# Editing a nanobody against a TumE family protein

The target was a toxin-antitoxin system TumE family protein from Thermodesulfobacteriales, possibly a single domain of it.

Target sequence: MFYKLVKQFESIIKEYKIKDYVKFGTAQKLIAEIKFIDDSVLYIKEYIFTDGRRKYAFHWQNKKGQMIIRWDNSPHHSYLKTFPHHKHLGGEIQESKEIYLPEIFNFIYKRISNLKNGAET

Starting nanobody, numbered sequentially along the chain: QVQLVESGGGLVQAGGSLRLSCAASRRLSDILAMAWFRQAPGKEREFVAKIFLVVGITTYGDSVKGRFTISRDNAEYLVYLQMDSLKPEDTAVYYCAARLPGSTSGDGDYFDYWGQGTQVTVSS

Structure prediction before any mutation:
């Protein structure tokens, strides 16, 4: 699954590390890092429990280590319509419904491709 | 641009099964995700199931988990919703939806294209 996703988006990936991966029946844990061709990094934590609940944090930062955007579902923002799911953007907490790694990779792909196309124009 | 056409709806007795099909005008490998939603009269549209078409991840709404299965055709143009153990409360119009790669949305519930729907009626 993670390997298929890396293959799907390989054109923007420079390297990756799987720091931890455990699968037991329907439960799994994934901790990974992806370095993209613009030297930005995505930090991945995703837990799937036996009852199908997910806990996740996807943190994308630029080559200087500054956060670009983070999606997570920690239950600290009960005032949001999308609680517990949310994103951190520009130092603000914003609504985000539950999100999955293919959507994260697609978002990053678009951002990197726009920068590359703009530079070549 | 994707055109989506649902089929397979109809009338079925409670406890029965139906399989819905969604035909896409584009190869499934060119689509990020496809989903089924449903809407009963007087109710809001409800998420039913989603499949990420390259990686094969599937997710389900709580009300259908364990009874419904989303899958894809090997021929690269059809997504199915197998509905088992049907209940009268499953009566609704079922919609197919698709999300293309390169969508500008960072939201998990965004879909670019929608079908016109197919009626499913479950009698007691």
């Amino acid at each position: 699954m993670f390997y298929k996703l890396v293959k799907q988006f390989e054109s923007i990936i420079k390297e990756y590390k799987i720091k931890d991966y455990v699968k037991f029946g329907t439960a799994q844990k994934l901790i990974a890092e992806i370095k993209f061709i613009d030297d930005s990094v995505l930090y991945i934590k995703e837990y799937i429990f036996t009852d199908g609940r997910r806990k996740y944090a996807f943190h994308w930062q630029n080559k200087k280590g500054q956060m670009i955007i983070r999606w997570d579902n920690s239950p600290h923002h009960s005032y949001l319509k999308t609680f517990p799911h949310h994103k951190h953007l520009g130092g603000e907490i914003q609504e985000s419904k539950e999100i999955y790694l293919p959507e994260i990779f697609n978002f990053i792909y678009k951002r990197i491709s726009n920068l590359k196309n703009g530079a070549e124009t | 641009q994707v055109q989506l056409v649902e089929s397979g709806g109809g009338l079925v007795q409670a406890g029965g099964s139906l399989r819905l099909s969604c035909a896409a005008s584009r190869r499934l490998s060119d689509i990020l995700a496809m989903a089924w939603f449903r809407q009963a009269p007087g109710k809001e549209r409800e998420f039913v199931a989603k499949i990420f078409l390259v990686v094969g991840i599937t997710t389900y709404g709580d009300s259908v988990k364990g009874r419904f299965t989303i899958s894809r055709d090997n021929a690269e143009y059809l997504v199915y919703l197998q509905m088992d153990s049907l209940k009268p409360e499953d009566t609704a119009v079922y919609y197919c939806a698709a999300r293309l790669p390169g969508s500008t949305s960072g939201d998990g519930d965004y879909f670019d294209y929608w079908g016109q729907g197919t009626q499913v009626t479950v009698s007691s």

All structures and binding effects here were computed rather than measured, and may be mistaken.

## V55T + D109R

The binder's Val55, in CDR2, rested against target Lys4 and Leu5, and its Asp109, in CDR3, formed a salt bridge with target Lys97. With both edits made, the starting design was predicted to remain by far the better binder. The variant could not be placed reliably on the target. Arginine probably repelled Lys97, although the effects of the two edits could not be separated.

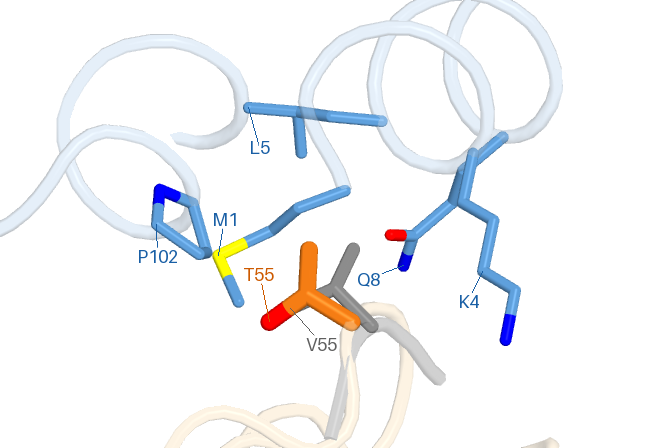
V55T laid onto the earlier pose near target Lys4 and Leu5, with the old side chain gray, the new one orange and target residues blue. Dashes in these pictures mark polar contacts in a single prediction; some don't hold up in repeat predictions, and the text doesn't count them.

## S103Q

Ser103 in the binder's CDR3 only grazed target Asn106 and Lys110. With glutamine there, the nanobody was predicted to bind about equally well, and the edit was not kept. Gln103 found no lasting partner. Binder Leu32, Val54 and Ile57 gained contacts with target Phe9, Lys4 and Tyr100, respectively. Losses elsewhere, including the salt bridge from binder Arg99 to target Glu103, may have offset these.

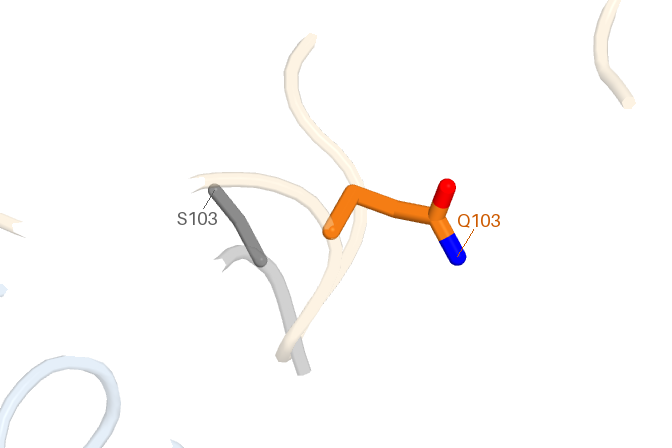
S103Q, with the old binder laid onto the new pose and no target residue near enough to draw.

## D109Q

This edit changed only binder Asp109, the partner of target Lys97. Relative to the running best, it greatly weakened the predicted association and was dropped. No dependable pose emerged. Glutamine is polar but neutral and longer, which suggested that the site needed aspartate's negative charge, and perhaps its size too.

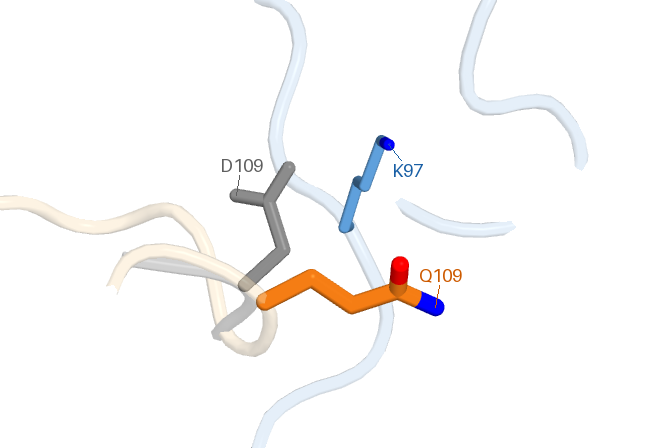
D109Q laid onto the earlier pose, beside target Lys97.

## T59S + L100N

Binder Thr59 lay against target Tyr100, while binder Leu100 just brushed target Asn106. The variant roughly matched the running best in predicted binding and was not adopted. Ser59 stayed against the tyrosine and hydrogen-bonded to it, and binder Asn100 remained marginal. Binder Ile57 also reached the tyrosine, and the backbone of binder Pro101 bonded to target Asn106. Threonine's methyl group thus seemed dispensable.

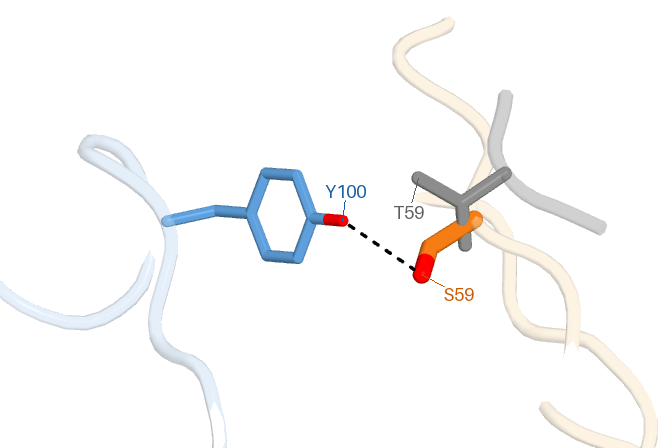
T59S beside target Tyr100.

## L100E + D109L

These edits replaced the binder's Leu100, at the fringe of target Asn106, and its Asp109, paired with target Lys97. The nanobody was predicted to bind far worse, so the starting design stayed. The variant had no trustworthy pose. Arginine, glutamine and leucine at position 109 had all accompanied large losses, making the missing carboxylate the likeliest common cause.

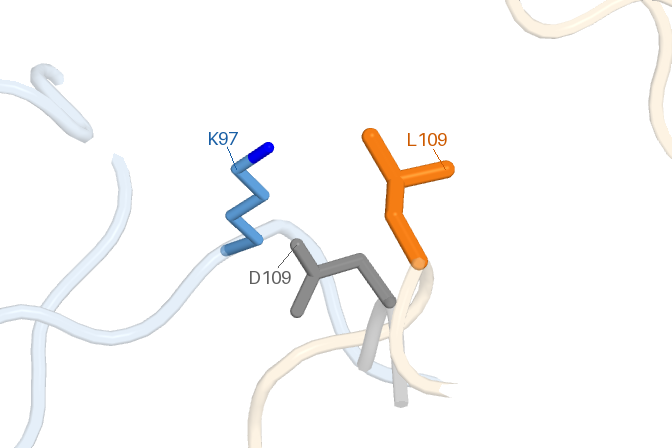
D109L laid onto the earlier pose, next to target Lys97.

## R99A

Arg99 in the binder's CDR3 formed a salt bridge with target Glu103. Trimming it to alanine strengthened the predicted association, and the variant became the running best.

Ala99 made no stable contact. Binder Leu32 gained target Phe9, binder Val54 took over target Lys4 from its neighbor Val55, and binder Ile57 gained target Tyr100. Binder Gly106 lost a backbone hydrogen bond to target Trp71. The same shifts had come with S103Q without benefit, so they did not explain the gain. Removing a bulky cation may have let the loop settle more easily near a lysine-rich surface.

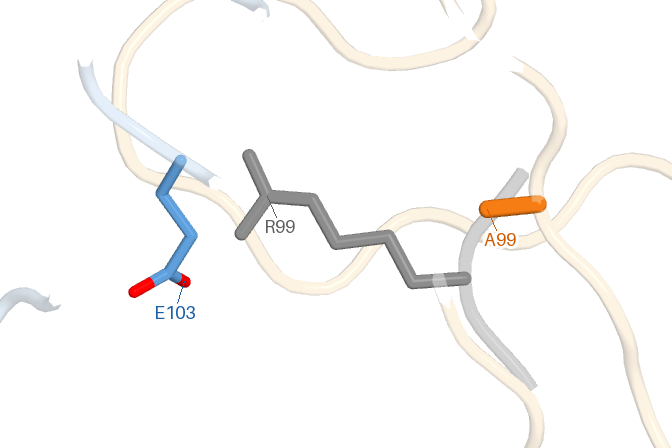
R99A beside target Glu103.

## G106L

Binder Gly106 made only glancing contact with target Phe107. With leucine there, the variant was predicted to be about level with the running best and was set aside. Leu106 nestled against target Glu103, Asn106 and Phe107, but binder Thr104 lost its hydrogen bond to Asn106. The gain and loss may have cancelled.

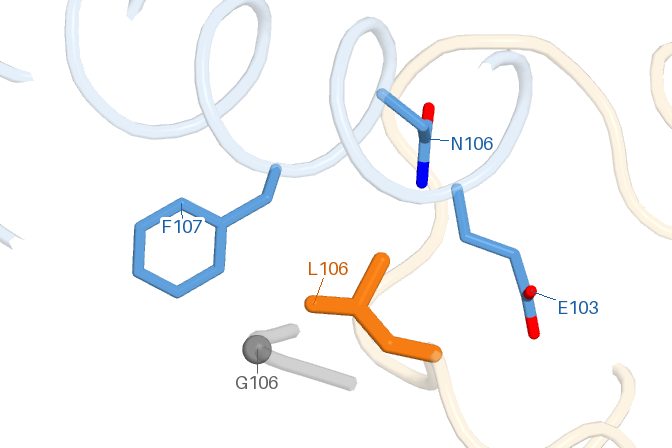
G106L among target Glu103, Asn106 and Phe107, with the old binder laid onto the new pose.

## G102K + D107N

The backbone of binder Gly102 hydrogen-bonded to target Asn106, and binder Asp107 formed a salt bridge with target Lys87. With both replaced, the nanobody was expected to bind far worse, and neither edit was kept. Its placement on the target was uncertain. Lysine might have disturbed a turn that needed glycine, or the lost acid might have mattered more. Both edits also made CDR3 more positive near basic target residues.

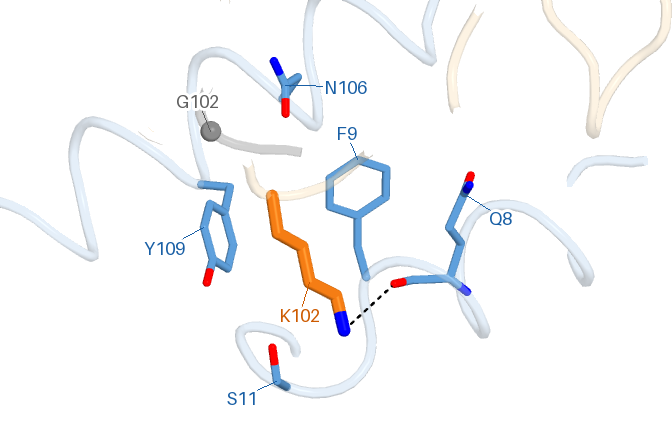
G102K with target Gln8, Phe9, Ser11, Asn106 and Tyr109.

## V55A + T104N

In the running best, binder Val55 touched target Met1 and Leu5. Binder Thr104 hydrogen-bonded to target Asn106 and, through the backbone, to target Lys110. The edits left the predicted association essentially unaltered and were not carried forward.

Ala55 retained only Leu5, and Asn104 scarcely reached Lys110. Binder Ser103 picked up a backbone bond to that lysine, perhaps compensating, while binder Leu32 lost target Phe9. Neither replaced side chain appeared essential.

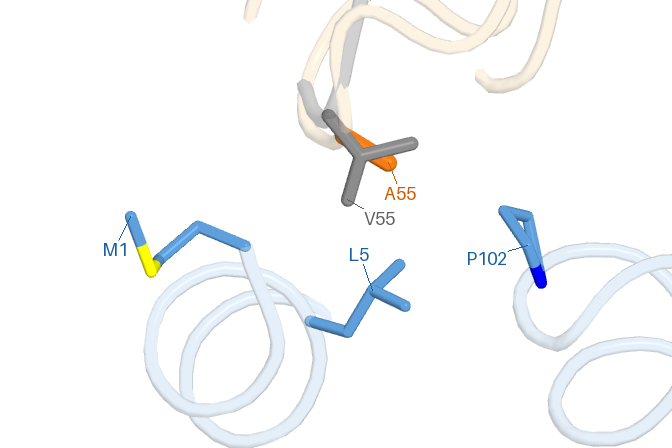
V55A near target Met1, Leu5 and Pro102.

## T104S

This edit removed a methyl group from binder Thr104, which bonded to target Asn106 and Lys110. The variant about matched the running best as a predicted binder, and threonine stayed. Ser104 preserved the backbone bond to Lys110 but not the bond to Asn106, suggesting that the latter contributed little.

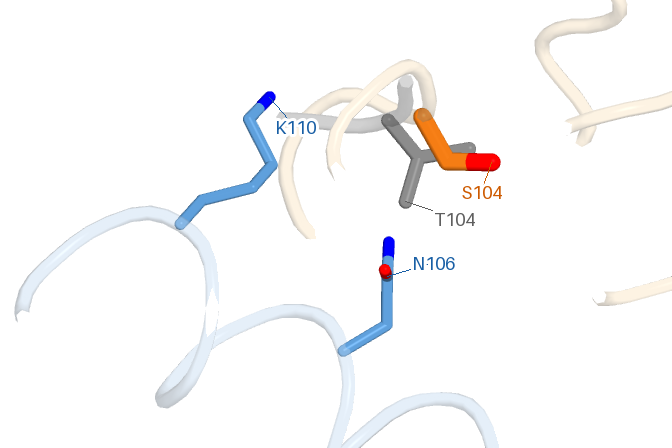
T104S with target Asn106 and Lys110.

## S105L

Binder Ser105 sat at the edge of contact with target Lys110. With leucine in its place, the nanobody was predicted to bind better, and S105L joined R99A in the running best.

Binder Leu105 and Ser103 both gained backbone hydrogen bonds to target Asn106, while binder Thr104 gave up its bond to that residue. Because the new contacts ran through the backbone, leucine probably helped by changing how the loop sat against the helix.

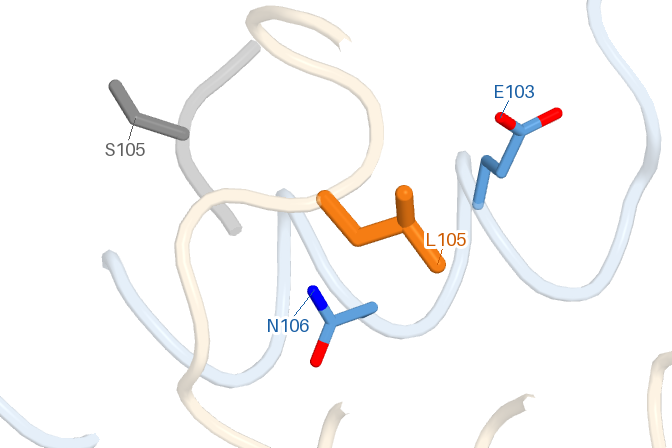
S105L near target Glu103 and Asn106, with the old binder laid onto the new pose.

## L32F + V54D

Leu32 in the binder's CDR1 fitted against target Phe9, Pro102 and Asn106, and binder Val54 leaned on target Lys4 and Gln8. Relative to the running best, the pair sharply weakened the computed association and was discarded. No convincing pose was found. Phenylalanine may have been too bulky, or aspartate may have been costly to shield from water despite the nearby lysine. Neither edit was tested alone.

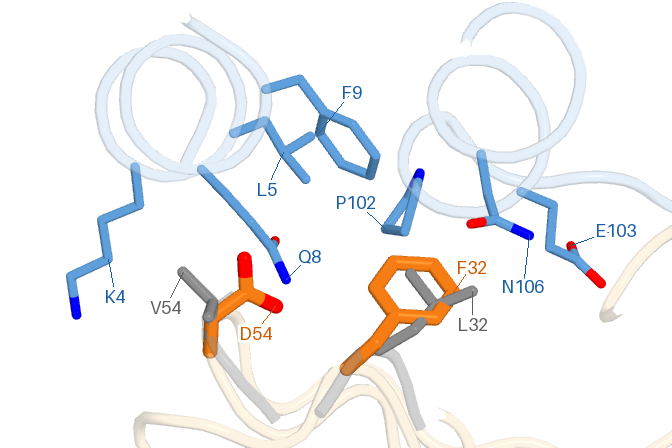
L32F + V54D with target residues including Lys4, Gln8, Phe9, Pro102 and Asn106.

## P101L

Binder Pro101 rested on target Tyr109. The leucine variant was predicted to be roughly on a par with the running best and was not taken up. Leu101 touched target Gln8 and Phe9 instead, and binder Thr104 gained packing against target Lys110. This looked like an even exchange of contacts.

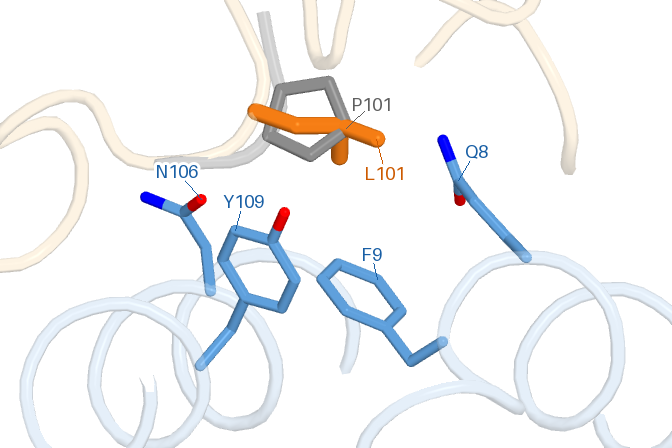
P101L with target Gln8, Phe9, Asn106 and Tyr109.

## V54K

Binder Val54, lying against target Lys4 and Gln8, was changed to lysine. The nanobody was expected to bind about as well as before, so valine remained. Lys54 kept both contacts, plausibly through its hydrocarbon stem with the charge in solvent. Aspartate lacks that reach, although its share in the earlier loss remained unknown.

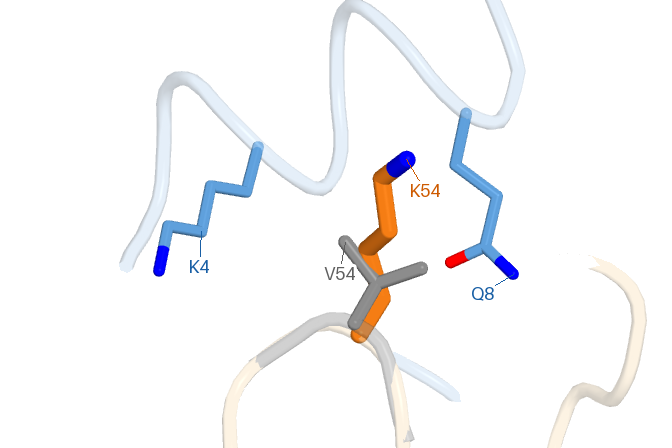
V54K beside target Lys4 and Gln8.

## L53P + I57L

In the binder's CDR2, Leu53 had no consistent target contact, while Ile57 touched target Met1, Tyr100 and Pro102. Together the edits strengthened the predicted association, and both entered the running best.

Pro53 likewise had no regular partner, and Leu57 kept Tyr100 and Pro102 but left Met1. Binder Val55 regained target Lys4, and binder Phe52 lost target Tyr100. These contacts did not clearly explain the gain. Proline may have stiffened the loop in a useful shape, or leucine may have fitted better, but neither could be credited alone.

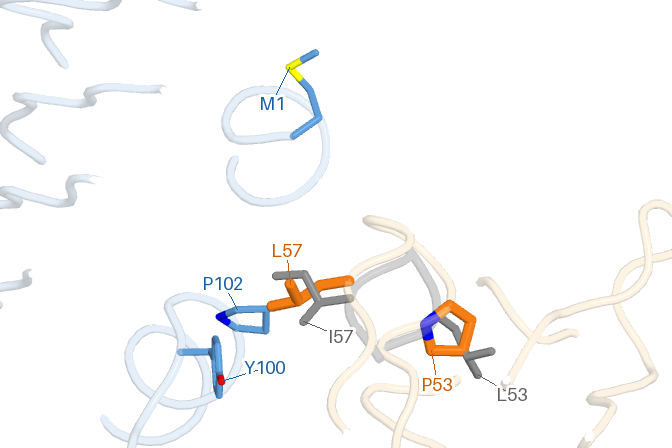
L53P + I57L with target Met1, Tyr100 and Pro102.

## S103G + G106E

Binder Ser103 made a backbone hydrogen bond to target Asn106, and binder Gly106 skimmed target Ile99 and Glu103. Against this variant, the running best was predicted to be the better binder and was retained.

Glu106 formed salt bridges with target Lys110 and Arg111. However, the backbone bond of binder Gly103 moved to Lys110, and binder Asp107 came away from target Phe107. The new charge pairs apparently did not make up for a shifted or more flexible loop.

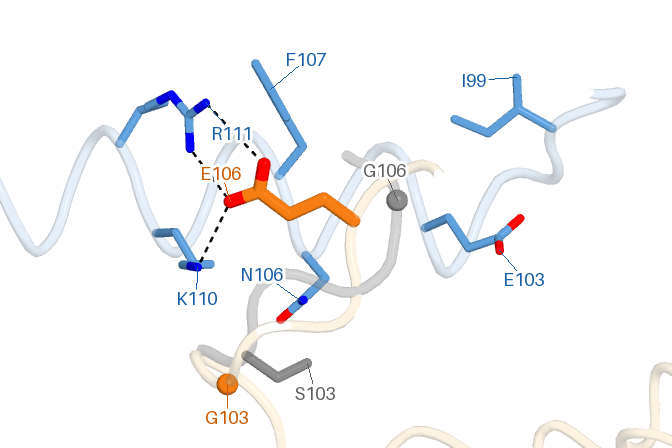
S103G + G106E with target residues including Asn106, Phe107, Lys110 and Arg111.

## F52I + T59L

Binder Phe52 lay over target Pro102 and Glu103, and binder Thr59 adjoined target Tyr100. With both edits, the nanobody was predicted to bind far worse, and they were rejected. The variant had no reliable pose. Isoleucine may have failed to replace the flat ring, or leucine may have crowded a site where the small, polar threonine and serine had both fitted.

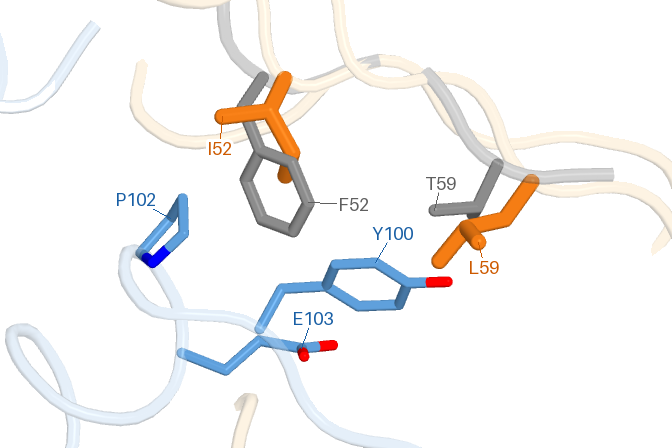
F52I + T59L with target Tyr100, Pro102 and Glu103.

## The final design: L53P + I57L + R99A + S105L

The best design overall carried these four edits and was predicted to bind far better than the starting nanobody. Its interface was modelled with moderate confidence.

Final sequence: QVQLVESGGGLVQAGGSLRLSCAASRRLSDILAMAWFRQAPGKEREFVAKIFPVVGLTTYGDSVKGRFTISRDNAEYLVYLQMDSLKPEDTAVYYCAAALPGSTLGDGDYFDYWGQGTQVTVSS

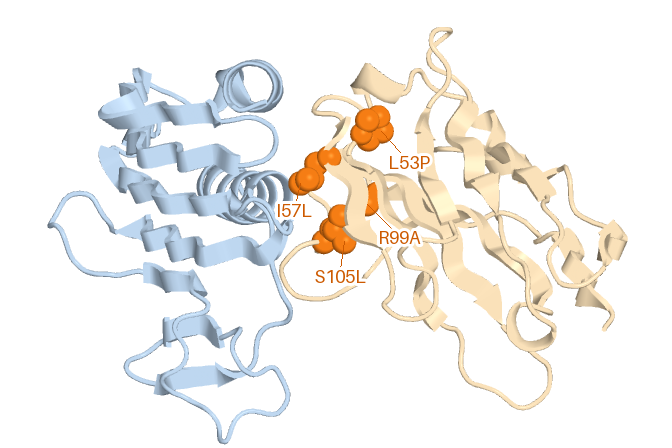
The whole final complex, with the target pale blue, the binder pale orange and side chains that differ from the start as orange spheres.

## What the predictions favored

The clearest preference was for aspartate at binder position 109, paired with target Lys97. The final model also had salt bridges from binder Asp107 to target Arg111 and from binder Lys50 to target Glu103, although Asp107 was never edited alone and Lys50 not at all. Elsewhere in CDR3, the predictions favored alanine over arginine at 99 and leucine over serine at 105, with binder Gly102, Ser103 and Leu105 all making backbone bonds to target Asn106.

Packing came from nonpolar or small side chains: binder Leu32 on target Phe9, and binder Phe52, Leu57 and Thr59 around target Tyr100 and Pro102. Binder Pro53 and Leu57 were favored as a pair. Binder positions 54, 55, 59, 100, 101, 103, 104 and 106 each tolerated at least one substitution, with no clear gain.

Above all, the predictions argued against replacing binder Asp109. They also disfavored G102K + D107N, L32F + V54D and F52I + T59L, which altered charge or shape at established contacts, and less severely S103G + G106E. Extra salt bridges or packing did not by themselves ensure better predicted binding, and seemed best avoided when they cost CDR3 its backbone bonds to target Asn106.